# Reshaping a minibinder against a Cytophagales nuclease

Target nuclease: MPMVPETSLPEMIVPLLENLLYPSESDEPIYFLCISSEGQREINVQEFAELLGLKATDTIVEELPERFWSPVTTERDWYEEEEKQRTARFVELKRILEENLEGIRYFEVGEVEVGLYLIGQSEGSITGLKTMAVRT

Starting binder, 89 residues: GEEELRGMSREELEAEAERLFDRLMNALKRVREEGSREAFEELKRARAEAESKGEKMERVYRQVFGAADVFRVFKIVIKEMGRYLRRNQ

This is the structural model for those sequences.
Amino acid sequence: MPMVPETSLPEMIVPLLENLLYPSESDEPIYFLCISSEGQREINVQEFAELLGLKATDTIVEELPERFWSPVTTERDWYEEEEKQRTARFVELKRILEENLEGIRYFEVGEVEVGLYLIGQSEGSITGLKTMAVRT
Amino acid sequence: GEEELRGMSREELEAEAERLFDRLMNALKRVREEGSREAFEELKRARAEAESKGEKMERVYRQVFGAADVFRVFKIVIKEMGRYLRRNQ
């Protein structure tokens, strides 16, 4: 009797991203990212830029993953049901990624419209989340 | 204005950000407990002060210390509080 297949990572993540916005000075959609790494387990900033097709003039900064999560996994005292549900979705998203990805890293790209990339490794792929924040 | 803020230490700027945040939270508490017009008006004033002064403080903090992460969260809170006020008017 074959085991019931485990739900794939995209099947767990993509529904959580439906209509979920990453808050900054703007509210931006969040996209699932999956790039073949061809066996690479750890990448430097230059390899990251090449895999994502980033230009040499783009500013790329690596930050701690908590900089990505902290604004969206904290319940504020004034939150009502809608905001609590949003926070719970981000908490669940964080849990799934931390359980399924190795070596999670966080990159910020650009200065005013900042690309946010939270990525790790899953069996031959660099996998994670991509979104944008506005920071004026 | 900003010249006064430039004369403040990191700790003083962070204490002022804390004051702005505390004013918001105290006003919110009053709105939830009393629901009075006065409480809502204080919440509006607290948000307006936080937004106006927070922008200046962030600019100064970044110029002097090079990083302003504490104020990024602050801006998010101010934006979200605005949505709260619009929903409860």

The site spans the target's loop segments Pro23–Asp27, Arg76–Glu80 and Arg135–Thr136, plus helical residues including Arg67, Glu83 and Arg86. The starting binder meets it with helices 2 and 4. All structures and binding outcomes here come from computation, not measurement.

Every swap is in the binder. Each variant is built on and compared with the reference, the best design so far.

## Variant 1

Q: Helix 4's Val73 grazes target Arg76, and Met81 rests on target Trp78. Do isoleucine in place of Val73 and glutamine in place of Met81 enhance binding?

A: No, they reduce predicted binding, and no reliable pose emerges. Polar glutamine may suit the tryptophan ring poorly, but neither swap is tested alone.

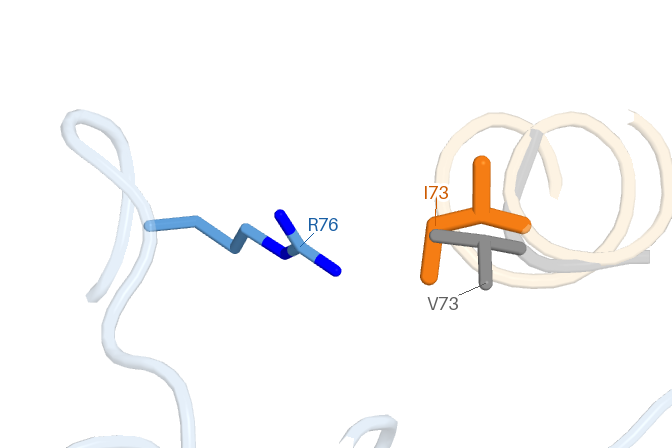
Isoleucine (new, orange) replaces Val73 (old, gray) near target Arg76 (blue). These views use one predicted model apiece and draw its polar contacts as dashes; the discussion ignores those that don't recur across predictions.

## Variant 2

Q: Helix 4's Arg72 lies against target Arg67 and Arg135, all positively charged. Is threonine in its place likely to harm binding?

A: Yes, it is predicted to be harmful, and the pose is uncertain. Arginine's packing may outweigh the repulsion.

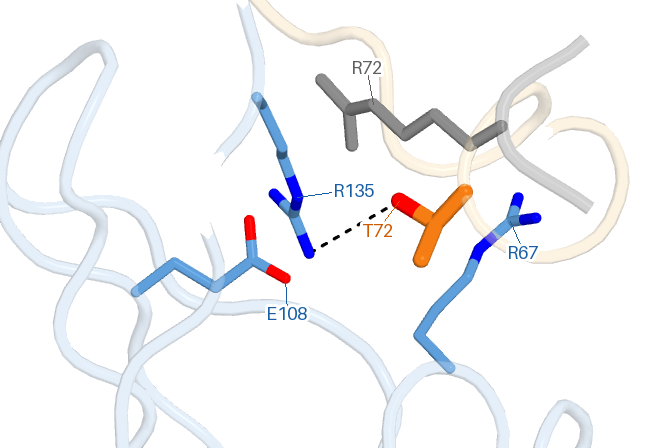
Threonine replaces Arg72, with target Arg67 and Arg135.

## Variant 3

Q: On helix 4, Asp69 pairs with target Arg67, Ile76 touches target Ser24, and Arg83 pairs with target Asp27. If I introduce serine, lysine and glutamate respectively, does binding go down?

A: Yes, predicted binding drops, without a dependable pose. Lost salt bridges could contribute.

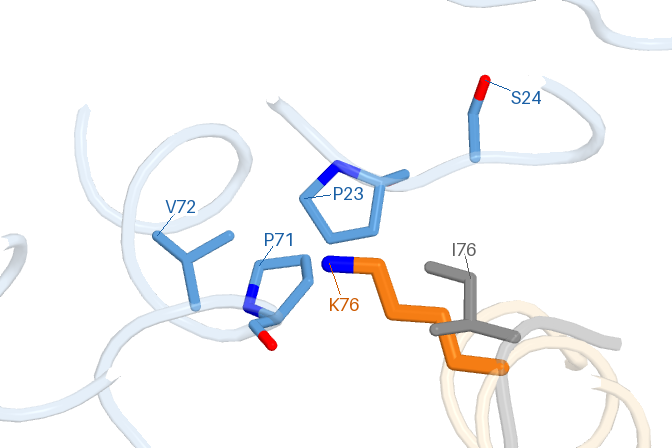
Lysine replaces Ile76, overlaid on the reference pose near target Pro23 and Ser24.

## Variant 4

Q: Asp69 pairs with target Arg67, while helix 4's Glu80 contacts target Trp78, Tyr79 and Arg86. Do tyrosine in place of Asp69 and arginine in place of Glu80 enhance binding?

A: No, they reduce modelled binding and leave the placement unresolved. Removing acids that face target arginines is a plausible cause.

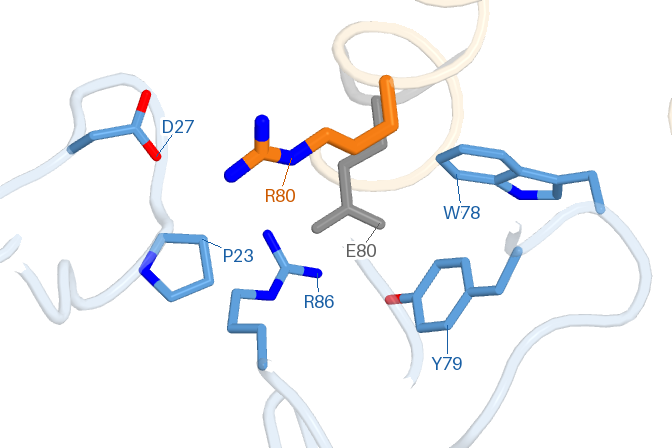
Arginine replaces Glu80, overlaid on the reference pose near target Tyr79 and Arg86.

## Variant 5

Q: Is glutamate in place of Asp69, the partner of target Arg67, likely to harm binding?

A: No, it is predicted to be neutral, and is not kept. The salt bridge survives, suggesting either acid can reach.

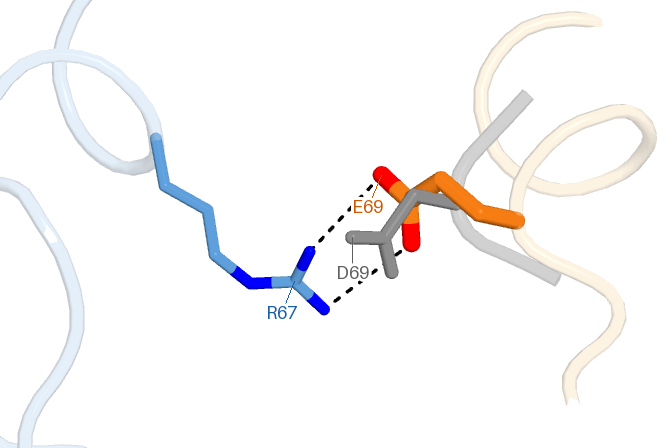
Glutamate replaces Asp69 beside target Arg67.

## Variant 6

Q: On helix 4, Glu80 pairs with target Arg86, Met81 touches target Trp78, and Arg87 pairs with target Glu83. If I introduce methionine, tryptophan and valine respectively, does binding go down?

A: Yes, computed binding drops, with no trustworthy pose. Lost charge pairs or added bulk could be responsible.

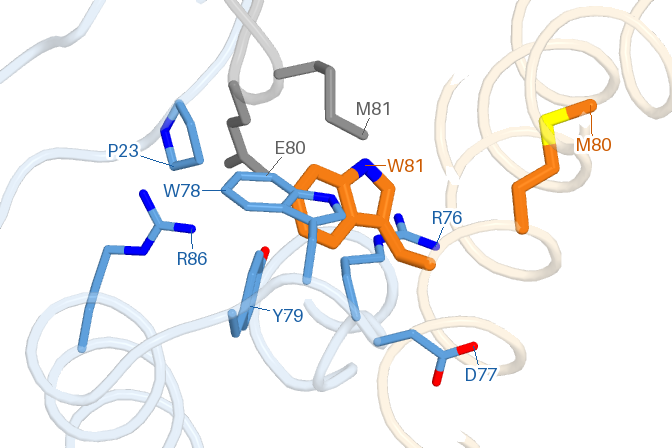
Methionine and tryptophan replace Glu80 and Met81, overlaid on the reference pose near target Trp78 and Arg86.

## Variant 7

Q: Helix 2's Arg32 hydrogen-bonds to the backbone of target Asp77 and Trp78. On helix 4, Val73 grazes target Arg76 and Lys79 pairs with target Asp27. Do glutamine, isoleucine and glutamate in their respective places enhance binding?

A: No, they reduce predicted binding, and the pose is unclear. Glutamate may repel target Asp27, though its effect is not isolated.

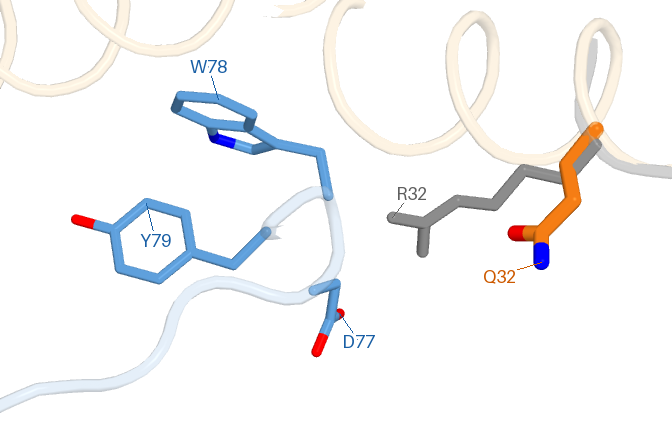
Glutamine replaces Arg32, overlaid on the reference pose near target Asp77 and Trp78.

## Variant 8

Q: Arg72 touches target Arg67 and Arg135, while binder Glu80 and Met81 meet target Trp78. Are asparagine, glycine and leucine in their respective places likely to harm binding?

A: Yes, harm is predicted, and no convincing pose emerges. Among other possibilities, glycine may loosen helix 4.

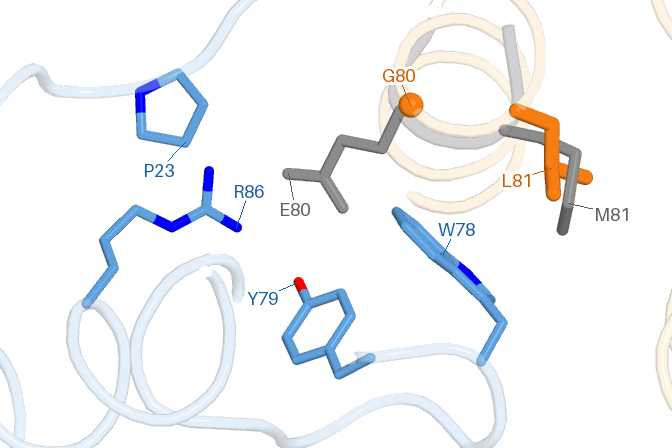
Glycine and leucine replace Glu80 and Met81, overlaid on the reference pose near target Trp78 and Arg86.

## Variant 9

Q: Binder Glu80 hydrogen-bonds to target Tyr79 and pairs with target Arg86. So if I introduce lysine there, does binding go down?

A: Yes, modelled binding drops, and placement is uncertain. Charge reversal probably turns attraction into repulsion. Every variant removing this acid fares worse.

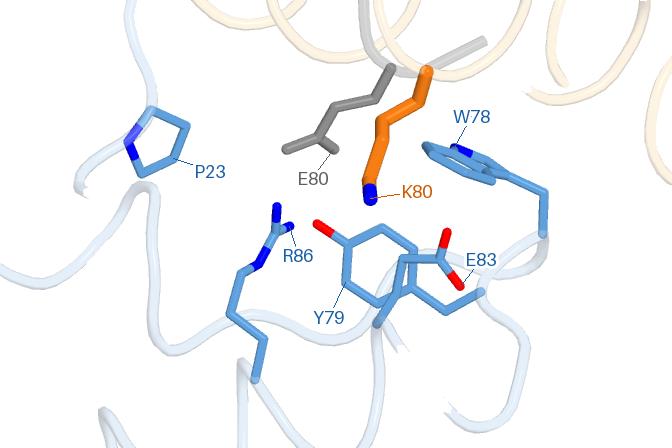
Lysine replaces Glu80, overlaid on the reference pose near target Tyr79 and Arg86.

## Variant 10

Q: Arg32 grips the backbone of target Asp77 and Trp78. Does histidine in its place enhance binding?

A: No, it reduces predicted binding, leaving no reliable pose. Shorter and mostly uncharged, histidine may struggle to engage that backbone.

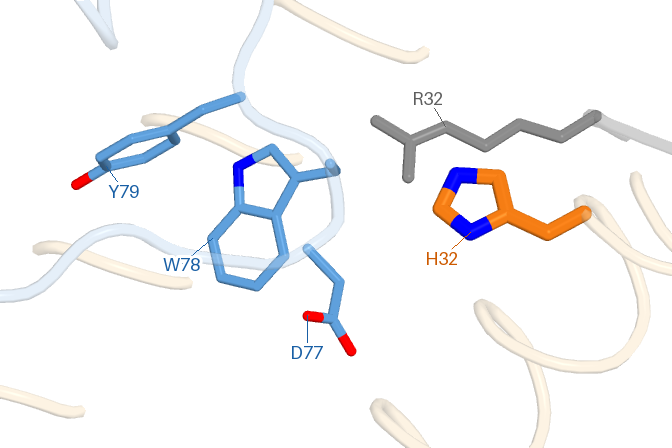
Histidine replaces Arg32 near target Asp77 and Trp78.

## Variant 11

Q: Arg32 also leans against target Trp78. Is lysine in its place likely to harm binding?

A: No, it is predicted to be beneficial, and this becomes the reference. Lys32 keeps only the backbone bond to target Asp77. A long, flexible, positive side chain may suit this loop, though the contacts do not explain the gain.

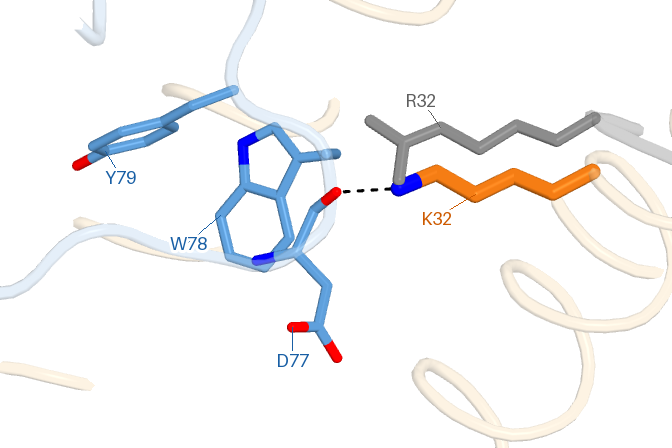
Lysine replaces Arg32 near target Asp77 and Trp78.

## Variant 12

Q: Helix 4's Lys75 pairs with target Glu25 and hydrogen-bonds to the backbone of target Thr136. If I introduce leucine there, does binding go down?

A: Yes, predicted binding drops sharply, without a dependable pose. Leucine's side chain can form neither bond, which probably explains the loss.

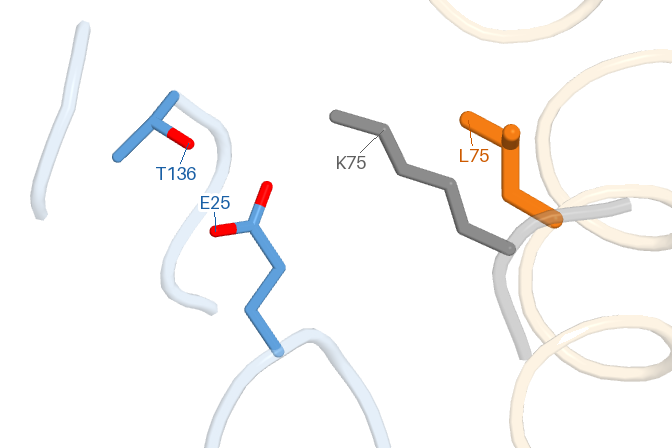
Leucine replaces Lys75 near target Glu25 and Thr136.

## Variant 13

Q: On helix 4, Ile76 now only brushes target Pro23, Ser24 and Pro71, Tyr84 touches target Trp78, and Asn88 hydrogen-bonds to target Glu80. Do valine, phenylalanine and histidine in their respective places enhance binding?

A: Yes, they enhance predicted binding, and all are kept. Val76 settles against target Ser24. Phe84 and His88 touch target Glu80, with histidine retaining the hydrogen bond. Binder Glu80 switches its hydrogen bond from target Tyr79 to Trp78. The fit may be snugger, but no single swap can be credited.

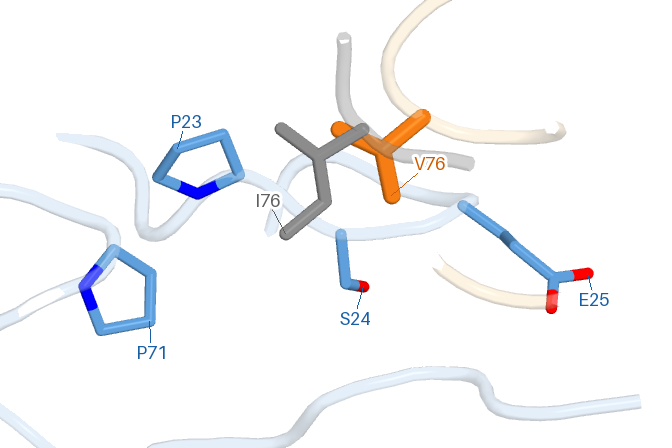
Valine replaces Ile76 near target Pro23 and Ser24.

## Variant 14

Q: Helix 2's Leu28 rests against target Asp77 and Trp78. Is glycine in its place likely to harm binding?

A: No, a benefit is predicted, and glycine stays. It scarcely reaches target Trp78, but its neighbours rearrange. Met25 shifts from target Trp78 to Arg76, Lys29 meets target Asp77, and Lys32 moves its backbone bond to target Tyr79. Removing bulk may let the helix sit more comfortably.

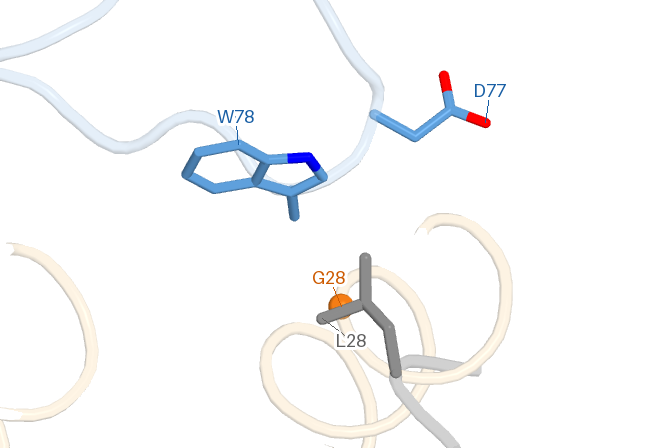
Glycine replaces Leu28 near target Asp77 and Trp78.

## Variant 15

Q: Helix 3's Glu58 grazes target Thr136, and Met81 touches target Trp78. If I introduce arginine and leucine respectively, does binding go down?

A: No, computed binding goes up, and both carry forward. Arg58 takes over from Lys75 in bonding to target Thr136's backbone, Leu81 keeps the tryptophan contact, and binder Phe21 meets target Arg76. Either swap could be helping.

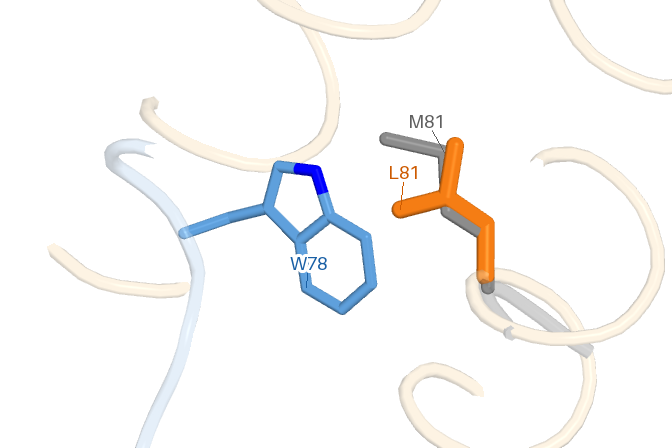
Leucine replaces Met81 beside target Trp78.

## Variant 16

Q: Asp69 now lacks a lasting target contact. Does glutamate in its place enhance binding?

A: No, predicted binding is essentially unaltered, so the reference stands. Glu69 reaches target Arg67, but that salt bridge apparently adds little.

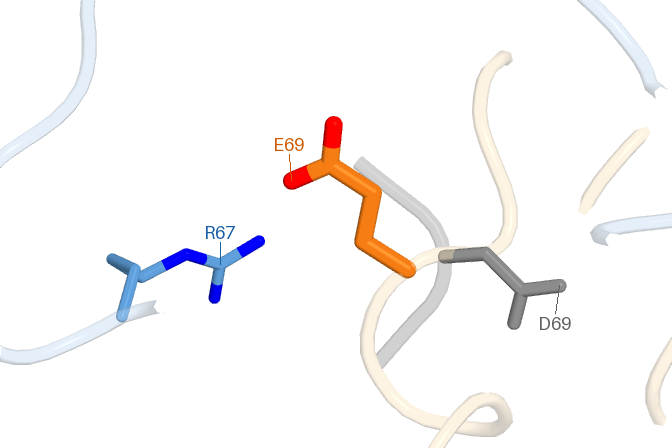
Glutamate replaces Asp69 near target Arg67.

## Variant 17

Q: Helix 3's Phe40 and Tyr61, like Asp69, make no consistent target contact. Are leucine, serine and glutamate in their respective places likely to harm binding?

A: No, they are predicted to be beneficial, and all stay. Only Glu69 gains a contact, pairing with target Arg67. Since that swap alone is neutral, one or both helix 3 swaps probably contribute, in a way the contacts do not explain.

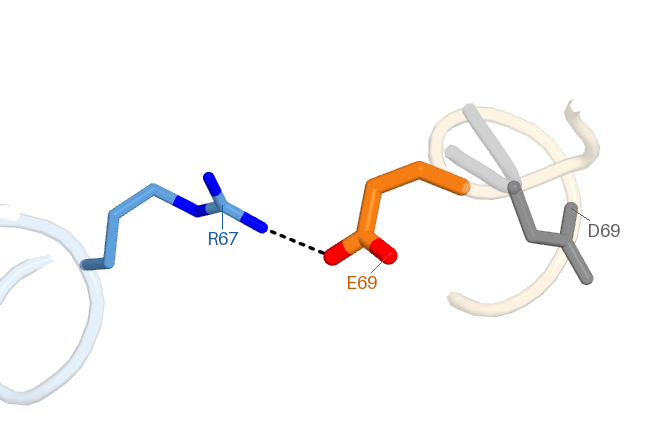
Glutamate replaces Asp69 beside target Arg67.

## Variant 18

Q: Binder Met25 touches target Arg76 and Trp78, while helix 2's Arg23 and helix 3's Gly54 lack stable target contacts. If I introduce aspartate in place of Met25, glutamate in place of Arg23 and methionine in place of Gly54, does binding go down?

A: No, predicted binding holds about steady, and none is kept. Asp25 pairs with target Arg76 and hydrogen-bonds to target Trp78, while binder Phe21 loses its contact. Gains and losses may cancel.

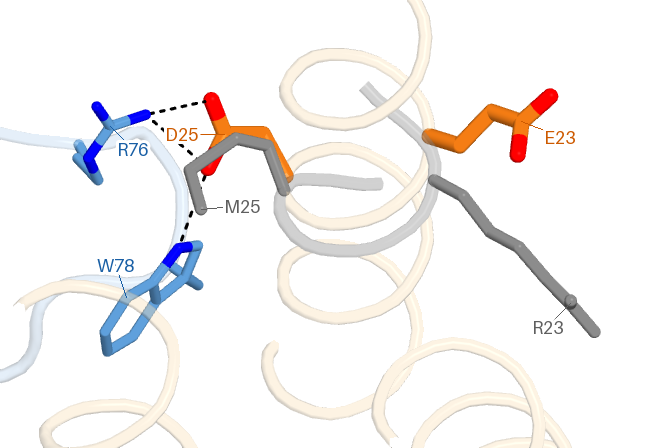
Aspartate and glutamate replace Met25 and Arg23, with target Arg76 and Trp78.

## What this target wants

Variant 17 is the best design, with a confidently modelled interface and far better predicted binding than the start.

Final sequence: GEEELRGMSREELEAEAERLFDRLMNAGKRVKEEGSREALEELKRARAEAESKGEKMRRVSRQVFGAAEVFRVFKVVIKELGRFLRRHQ

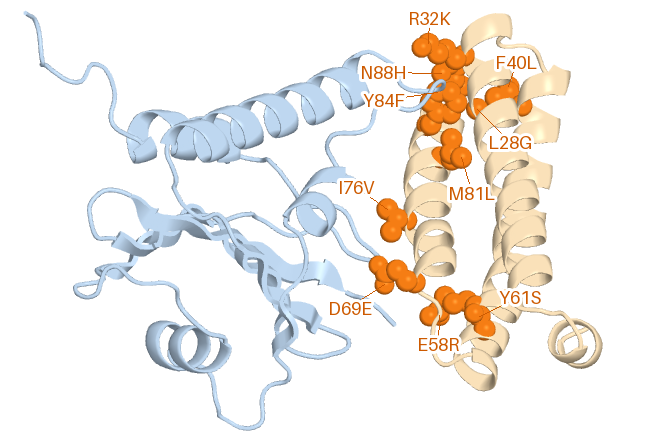
The final complex shows the target in pale blue, the binder in pale orange and changed side chains as orange spheres.

The predictions favor matched charges along helix 4: Lys75 for target Glu25, Glu80 for target Arg86, Lys79 and Arg83 for target Asp27, and Arg87 for target Glu80, Glu82 and Glu83. Single swaps support the first two pairings, and also keeping Arg72 despite its positive neighbour, target Arg135.

Around target Trp78, they favor nonpolar side chains at binder positions 25, 81 and 84, with glycine at 28 and lysine at 32 to bond to the loop's backbone. Compact Val76 against target Ser24 and Arg58 reaching target Thr136 also fit, though both arrive with other swaps.

They argue against removing the charge at binder position 75 or 80, or putting short side chains at 32 or 72. An added salt bridge alone does not guarantee a predicted gain.